Reshaping a nanobody against a cupin domain

The starting design is a nanobody (VHH) of 119 residues, modelled against a Cupin type-2 domain-containing protein. All structures and binding effects here come from computation, not from experiment.

Target: MVARSDDRGSDPDTGVCKVSTHTDLPGPMHKLSSEVDGDVPAGMSLSVYDMPGGDRPVVPVEISHWSLAPGADSGDDEHGVRELWLIAAGRGEMTCGGRRLEVAAGDVVSIEPSQPHRLVNSGNQPVEVFSVWWTG

Starting nanobody: QVQLQESGGGLVQAGGSLRLSCAASGTDISIYPMGWYRQAPGKQREWVAGISSGGSPTYADFVKGRFTISRDNAKNTVFLQMNSLKPEDTAVYYCNRDVPSGVRGLLPWGKGTQVTVSS

The two are predicted to dock like this:
């Protein structure tokens, strides 16, 4: 897909490329903004994306990005909505429903409804995860 | 503007039943997966049950067939039928969206409804 505002080749000396940010004036494509959620365990960071359509999303999923510092622990979570974890970087040990699974960059994990789940970063680099879940 | 109002709690003996209601105003909850949560003194709020927008229920393991979640989208309301109550079920019960942990995406919490189960 060709980005309308992808003028990285704009002359940096002049700053002449005056395009609207995609978050202000949505075009055929734009980057989604996100908001930090500070109510997370130590060593974890979490941001939730603002999905298109505001309070009535036109995209049937919600997405967050979260990370765990080395040695950090996401804590247990449990909910009825189905969720995917897309491991973007790093590695760790996941538990879900009493089972253990090593995960690493490139893995996609499906979490069945109601199953308790948790990730521990047993490595020495941050682990980065995108969560995708359904709004209905 | 958005308000969730829980009701139906009370004092009941072990083995008894209660039916909780959650009425929403200021937003249409029929488009969301909804859930019930509970919080006992000194504990974190924990997920109890969820129901998809289409009415498919899910339950925490400790429910073990004792609770039934349901919804009436025309009344913008979610219910929790609680049977075979145990003292461990004593808590304030809240409704909200059924979402992964974090505060983003949640509706403003209501005051909750107290459930007290005596032995």
């Amino acid at each position: 897909m060709v980005a309308r505002s992808d003028d990285r080749g704009s002359d940096p000396d002049t700053g002449v490329c005056k395009v609207s940010t995609h978050t202000d004036l949505p075009g055929p494509m734009h980057k989604l903004s996100s908001e930090v959620d500070g109510d997370v365990p130590a060593g974890m960071s979490l941001s939730v994306y603002d999905m298109p359509g505001g309070d009535r999303p036109v995209v049937p999923v919600e997405i967050s990005h979260w990370s765990l510092a080395p040695g950090a622990d996401s804590g247990d979570d449990e909910h009825g909505v189905r969720e995917l974890w897309l491991i973007a970087a790093g590695r760790g040990e996941m538990t879900c429903g009493g089972r253990r699974l090593e995960v690493a960059a490139g893995d996609v994990v499906s979490i069945e409804p109601s199953q308790p789940h948790r990730l521990v970063n047993s490595g020495n680099q941050p682990v980065e995860v995108f969560s995708v879940w359904w709004t209905g | 503007q958005v308000q969730l109002q829980e009701s139906g709690g009370g004092l009941v003996q072990a083995g008894g039943s209660l039916r909780l209601s959650c009425a929403a105003s200021g937003t249409d909850i029929s488009i969301y997966p909804m859930g019930w949560y509970r919080q006992a003194p000194g504990k974190q709020r924990e997920w109890v049950a969820g129901i998809s927008s289409g009415g498919s229920p899910t339950y925490a393991d400790f429910v073990k067939g004792r609770f039934t979640i349901s919804r009436d989208n025309a009344k913008n309301t979610v219910f929790l039928q609680m049977n075979s109550l145990k003292p461990e079920d004593t808590a304030v019960y809240y409704c909200n969206r059924d979402v992964p942990s974090g505060v983003r995406g949640l509706l403003p919490w209501g005051k909750g409804t107290q459930v007290t189960v005596s032995s």

Numbering runs sequentially along each chain, without an antibody scheme. Residues belong to the binder unless marked as the target's.

In CDR3, D98 grips the backbone of target G80 and V81, P100 rests on target H79 and W133, and R97 and R104 form salt bridges with target E62 and E35, respectively. CDR1 meets target R56, V81 and T135, while framework W47 lies along target E78 to G80 and S114.

Problem: G54, in CDR2, has no lasting contact with the target. What does G54S do?

Solution: It is predicted to weaken binding. The serine only grazes target G53, and the nanobody sits differently. The loop may depend on glycine's flexibility.

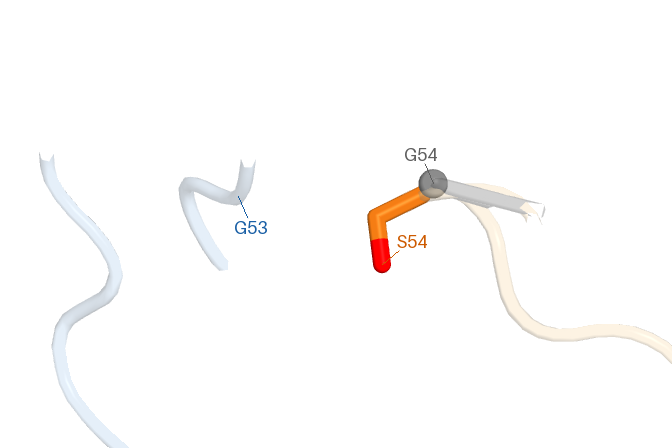
G54S near target G53, with the old binder laid onto the new pose; close-ups show old side chains gray, new ones orange and target residues blue. Here and below, any dashes link polar atoms that lie close in one sampled model; some don't hold up in repeat predictions, and the text doesn't count them.

Problem: D98 nestles against target G80 and V81 and hydrogen-bonds to their backbone. How does D98S fare?

Solution: The predicted loss is large, and no reliable pose emerges. Serine is shorter and uncharged, and probably cannot stand in for a carboxylate accepting hydrogen bonds from backbone amides.

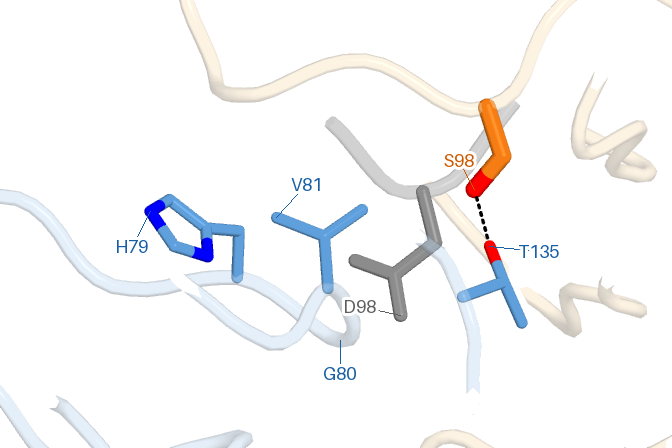
D98S with target H79, G80, V81 and T135.

Problem: Y32 brushes target D55 and T135, P100 rests on target H79 and W133, and R104 engages target E35 and D37. What follows from Y32P, P100S and R104F together?

Solution: Binding is predicted to weaken sharply, with the pose left uncertain. Removing a salt bridge and changing the stiffness of two loops could each contribute, but their effects cannot be separated.

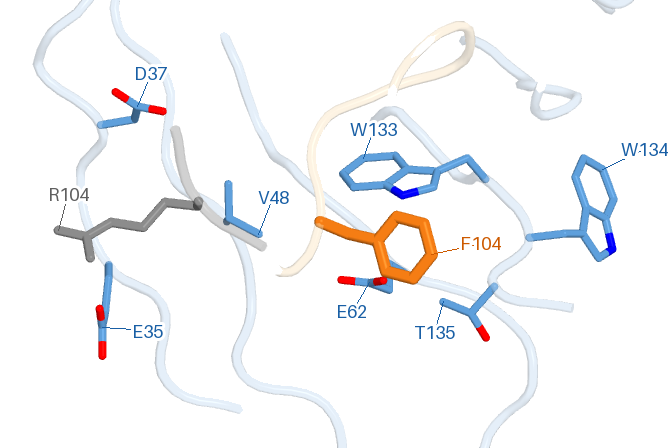
R104F laid onto the earlier pose, near target E35, D37 and W133.

Problem: V103 hydrogen-bonds through its backbone to target D37. What happens with V103M?

Solution: The result is a predicted loss. Methionine only skims target D37, and the hydrogen bond disappears, perhaps because the longer side chain displaces the loop in this setting.

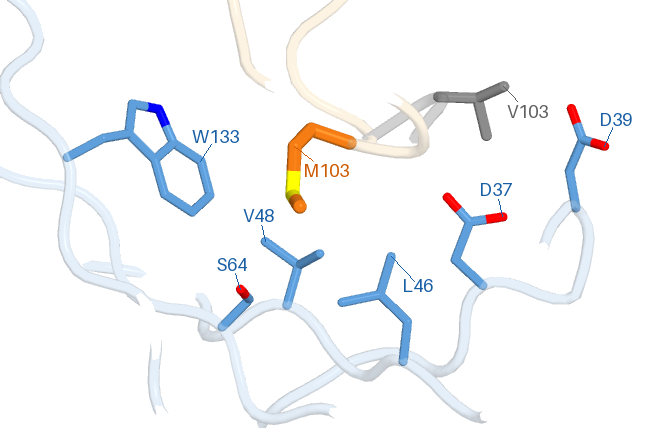
V103M near target D37, L46, V48 and W133.

Problem: T58 lies on target G80, V99 lightly touches target H79, V81 and W133, and S101 hydrogen-bonds to target D77. What do T58V, V99S and S101R do together?

Solution: They are predicted to strengthen binding, and this becomes the best design so far. V58 and S99 keep much the same contacts. R101 retains its backbone bond to target D77, leans on target P41 and donates hydrogen bonds to the backbone of target S74 and D76. Arginine's reach and charge plausibly suit this acidic loop, though the step does not isolate it.

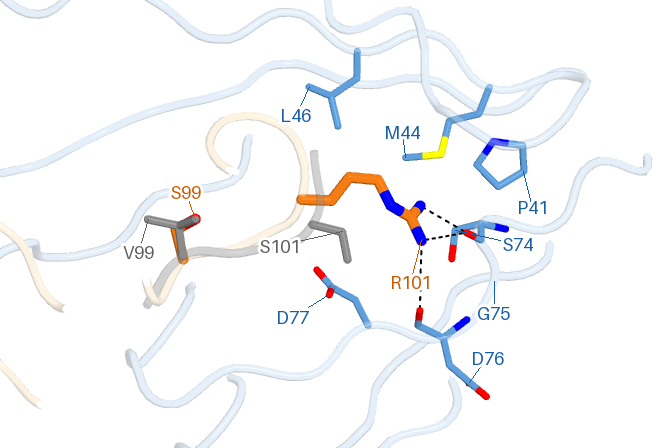
S101R and V99S, with target P41 and the S74 to D77 stretch.

Problem: D98 now sits against target H79 and G80, still bonded to the backbone of target G80 and V81. What is the effect of D98Y?

Solution: A large loss is predicted, and the variant has no dependable pose. A bulky, neutral ring probably fits poorly where a compact carboxylate meets the backbone.

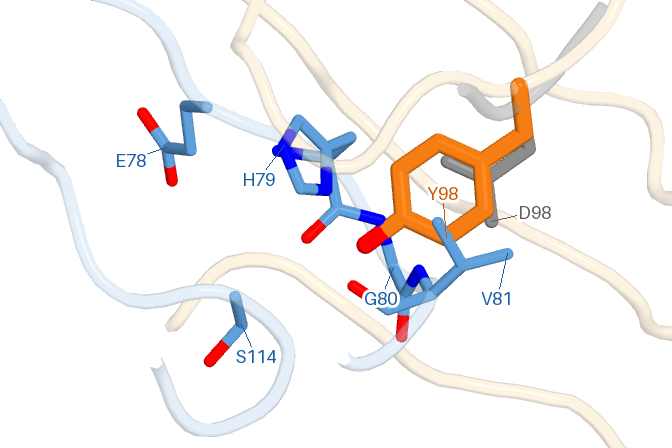
D98Y laid onto the earlier pose, beside target E78 to V81.

Problem: I31 contacts target P57, P33 contacts target V81 and T135, and V103 now rests on target W133. How do I31F, P33A and V103M fare as a set?

Solution: They bring a predicted gain and all enter the best design so far. F31 covers target R56 and P57, and M103 meets target V48 and W133. A33 touches target G136 and bonds backbone to backbone with target T135, plausibly using the amide hydrogen that proline lacks. Y32 and S53 gain contacts too, while D98 loses its bond to target V81. Since V103M alone was a predicted loss earlier, it may either suit the altered loop or be carried by its companions.

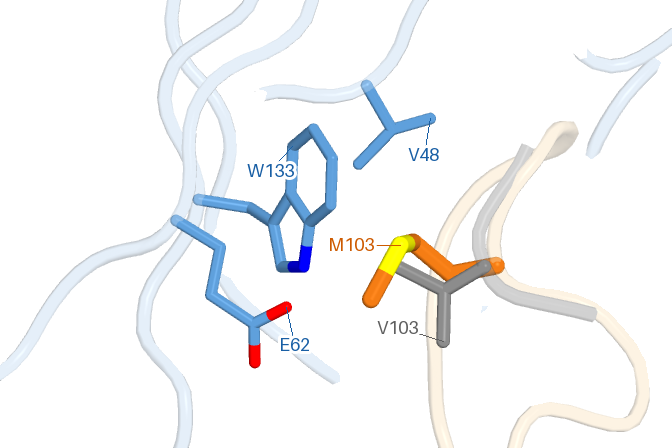
V103M with target V48, E62 and W133.

Problem: P100 lies against target H79, E83 and W133, R101 contacts target M44, S74, D76 and D77, and R104 has no stable partner. What comes of P100G, R101E and R104G?

Solution: They are predicted to weaken binding greatly. The pose shifts, G100 makes only glancing contacts, and CDR1 loses its hold on target P57 and T135. E101 hydrogen-bonds to target S64 and H117 but sits near the negative charges of target D77 and E83. Repulsion and a floppier loop are both plausible causes.

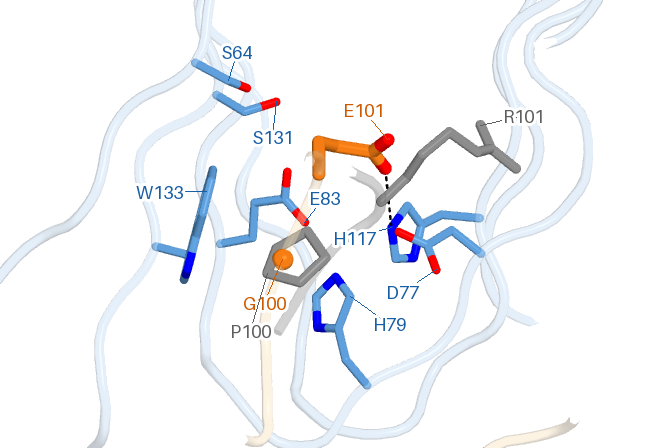
R101E and P100G near target D77, H79, E83, H117 and W133.

Problem: S53 touches target G136, D98 holds target H79 to V81, and R101 spans target M44, S74, D76 and D77. What about S53P, D98H and R101E?

Solution: The predicted loss is large. In a shifted pose, P53 meets target H79 and H98 finds no lasting partner. E101 hydrogen-bonds to target W85, H117 and S131, yet lies close to target D77 and E83. The new bonds apparently cannot offset like charges and the missing aspartate, though no single replacement can be blamed.

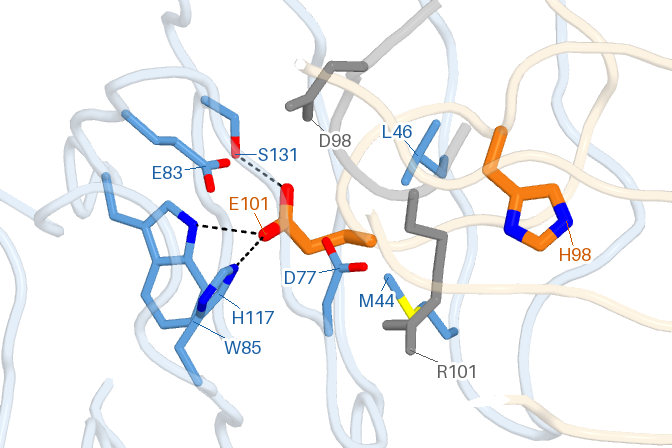
R101E and D98H near target D77, E83, W85, H117 and S131.

Problem: L107, in CDR3, makes no persistent contact with the target. What does L107Y do?

Solution: It is predicted to strengthen binding and joins the best design so far. Y107 has no persistent contact either, so the effect is probably indirect, perhaps through the shape of CDR3. D98 regains its bond to target V81, R101 reaches target L46 and L106 meets target E35, while Y32 loses a bond to target D55.

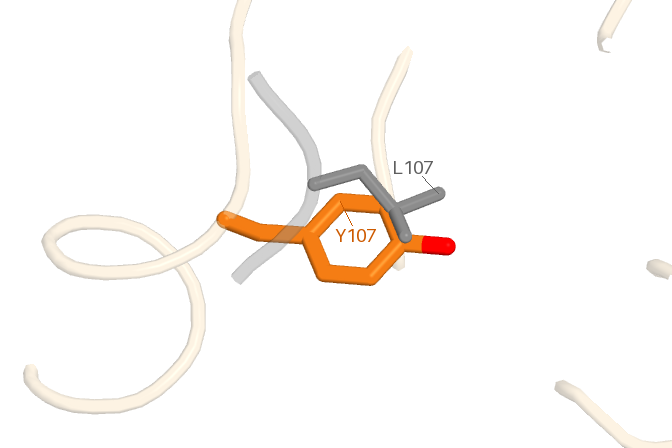
L107Y, with the old binder laid onto the new pose and no target residue close enough to draw.

Problem: R97 forms a salt bridge with target E62. How does R97H fare?

Solution: Weaker binding is predicted. H97 makes no lasting contact, and A33 loses its backbone bond to target T135 as CDR1 rearranges. Histidine is shorter and mostly neutral, which likely explains the missing salt bridge.

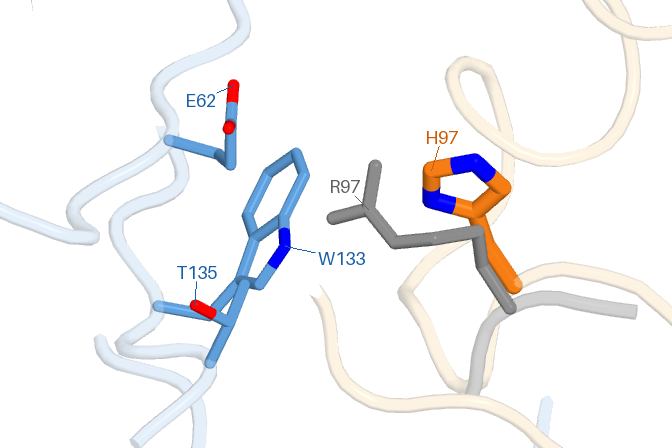
R97H with target E62, W133 and T135.

Problem: Y32 lies on target P57 and T135, V58 on target G80, and R101 on target M44 and L46 while bonding to target S74, D76 and D77. What follows from Y32L, V58T and R101P?

Solution: The combination gives a predicted loss. L32 only brushes target T135, T58 stays on target G80, and P101 simply rests against target D77. Proline has neither arginine's side-chain donors nor a backbone amide hydrogen, a likely cost alongside the missing aromatic ring at 32.

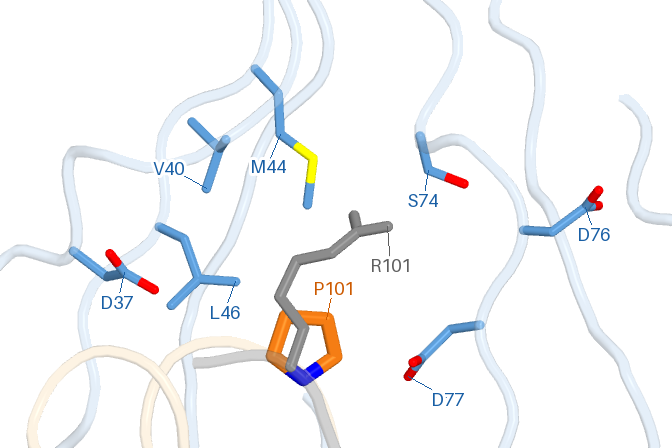
R101P near target M44, L46, S74, D76 and D77.

Problem: S53 touches target G136, R101 has the contacts just described, and G105 grazes target D37. What do S53A, R101G and G105E do?

Solution: Binding is predicted to weaken. A53 keeps its contact, G101 retains only the backbone bond to target D77, and E105 finds no stable partner. Losing arginine's reach may matter, as may adding negative charge near an acidic surface.

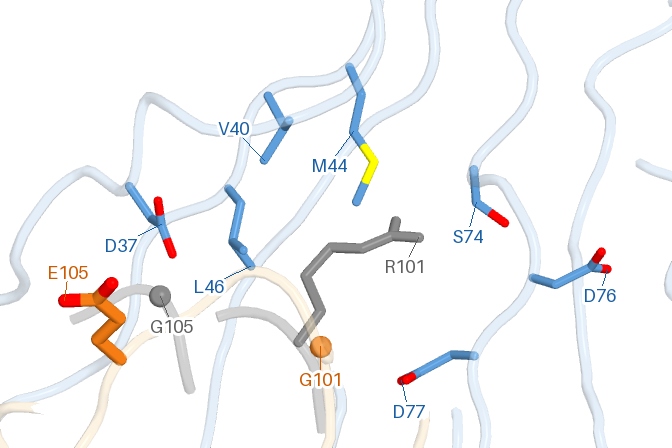
R101G and G105E near target D37, M44, L46, D76 and D77.

Problem: D98 fits against target H79 to V81 and bonds to the backbone of target G80 and V81. What is the effect of D98E?

Solution: It yields a predicted loss. E98 keeps its contact and bond with target G80 but lets go of target H79 and V81. With the charge unchanged, the extra methylene probably puts the carboxylate out of register.

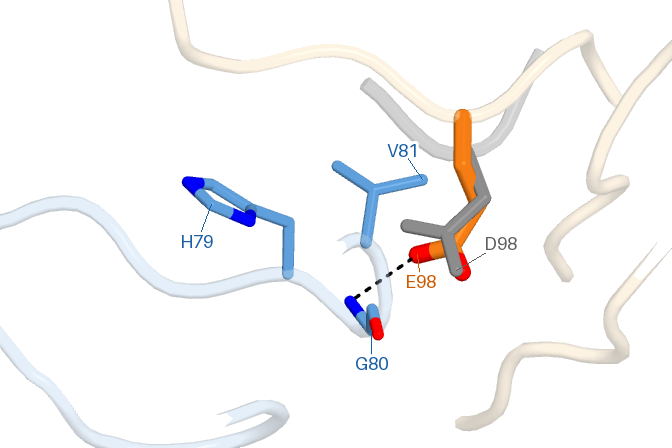
D98E with target H79, G80 and V81.

Problem: A33 meets target T135 and G136, R97 pairs with target E62, and D98 holds target H79 to V81. How do A33N, R97T and D98I fare together?

Solution: The predicted loss is large, and no trustworthy pose is found. Threonine cannot form the salt bridge and isoleucine's side chain cannot hydrogen-bond, which fits the earlier steps at these positions. The part played by N33 is unclear.

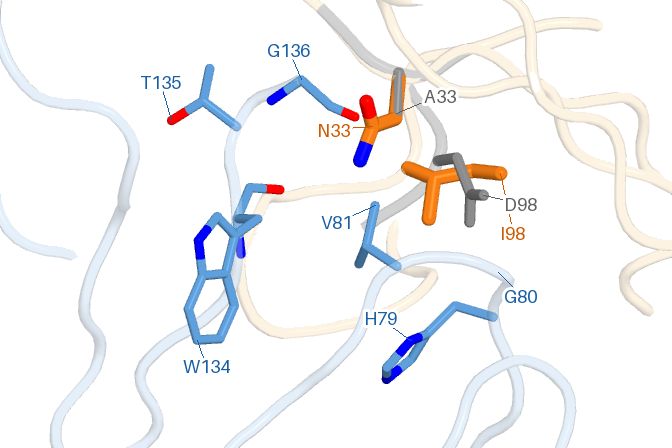
D98I and A33N laid onto the earlier pose, near target H79 to V81 and W134 to G136.

The best design overall carries I31F, P33A, T58V, V99S, S101R, V103M and L107Y. It is predicted to bind far more strongly than the start, with a confidently modelled interface.

Final nanobody: QVQLQESGGGLVQAGGSLRLSCAASGTDISFYAMGWYRQAPGKQREWVAGISSGGSPVYADFVKGRFTISRDNAKNTVFLQMNSLKPEDTAVYYCNRDSPRGMRGLYPWGKGTQVTVSS

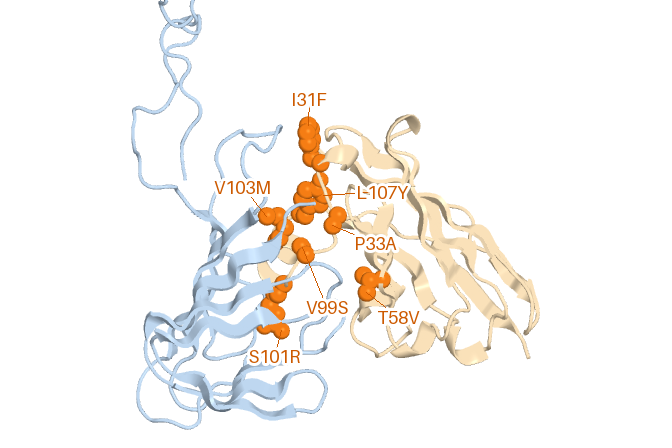
The final complex, with the target pale blue, the binder pale orange and side chains that differ from the start as orange spheres.

The predictions favor aspartate at 98 against the backbone of target G80 and V81, where even glutamate falls short, and arginine at 97 opposite target E62. They also favor arginine at 101 for the target's S74 to D77 loop, though that position only changed alongside others. R104 ends up paired with target D77.

Around these polar anchors, the preferred design places P100 and M103 on target W133, L106 by target V48, and W47 and V58 at target G80. Aromatic F31 and Y32 cover target P57, while small A33 bonds to the backbone of target T135. Tyrosine at 107 and glycine at 54 are favored without lasting target contacts. The predictions argue against changing the size or charge of 98, shortening 97, and placing an acidic side chain near target D77 and E83.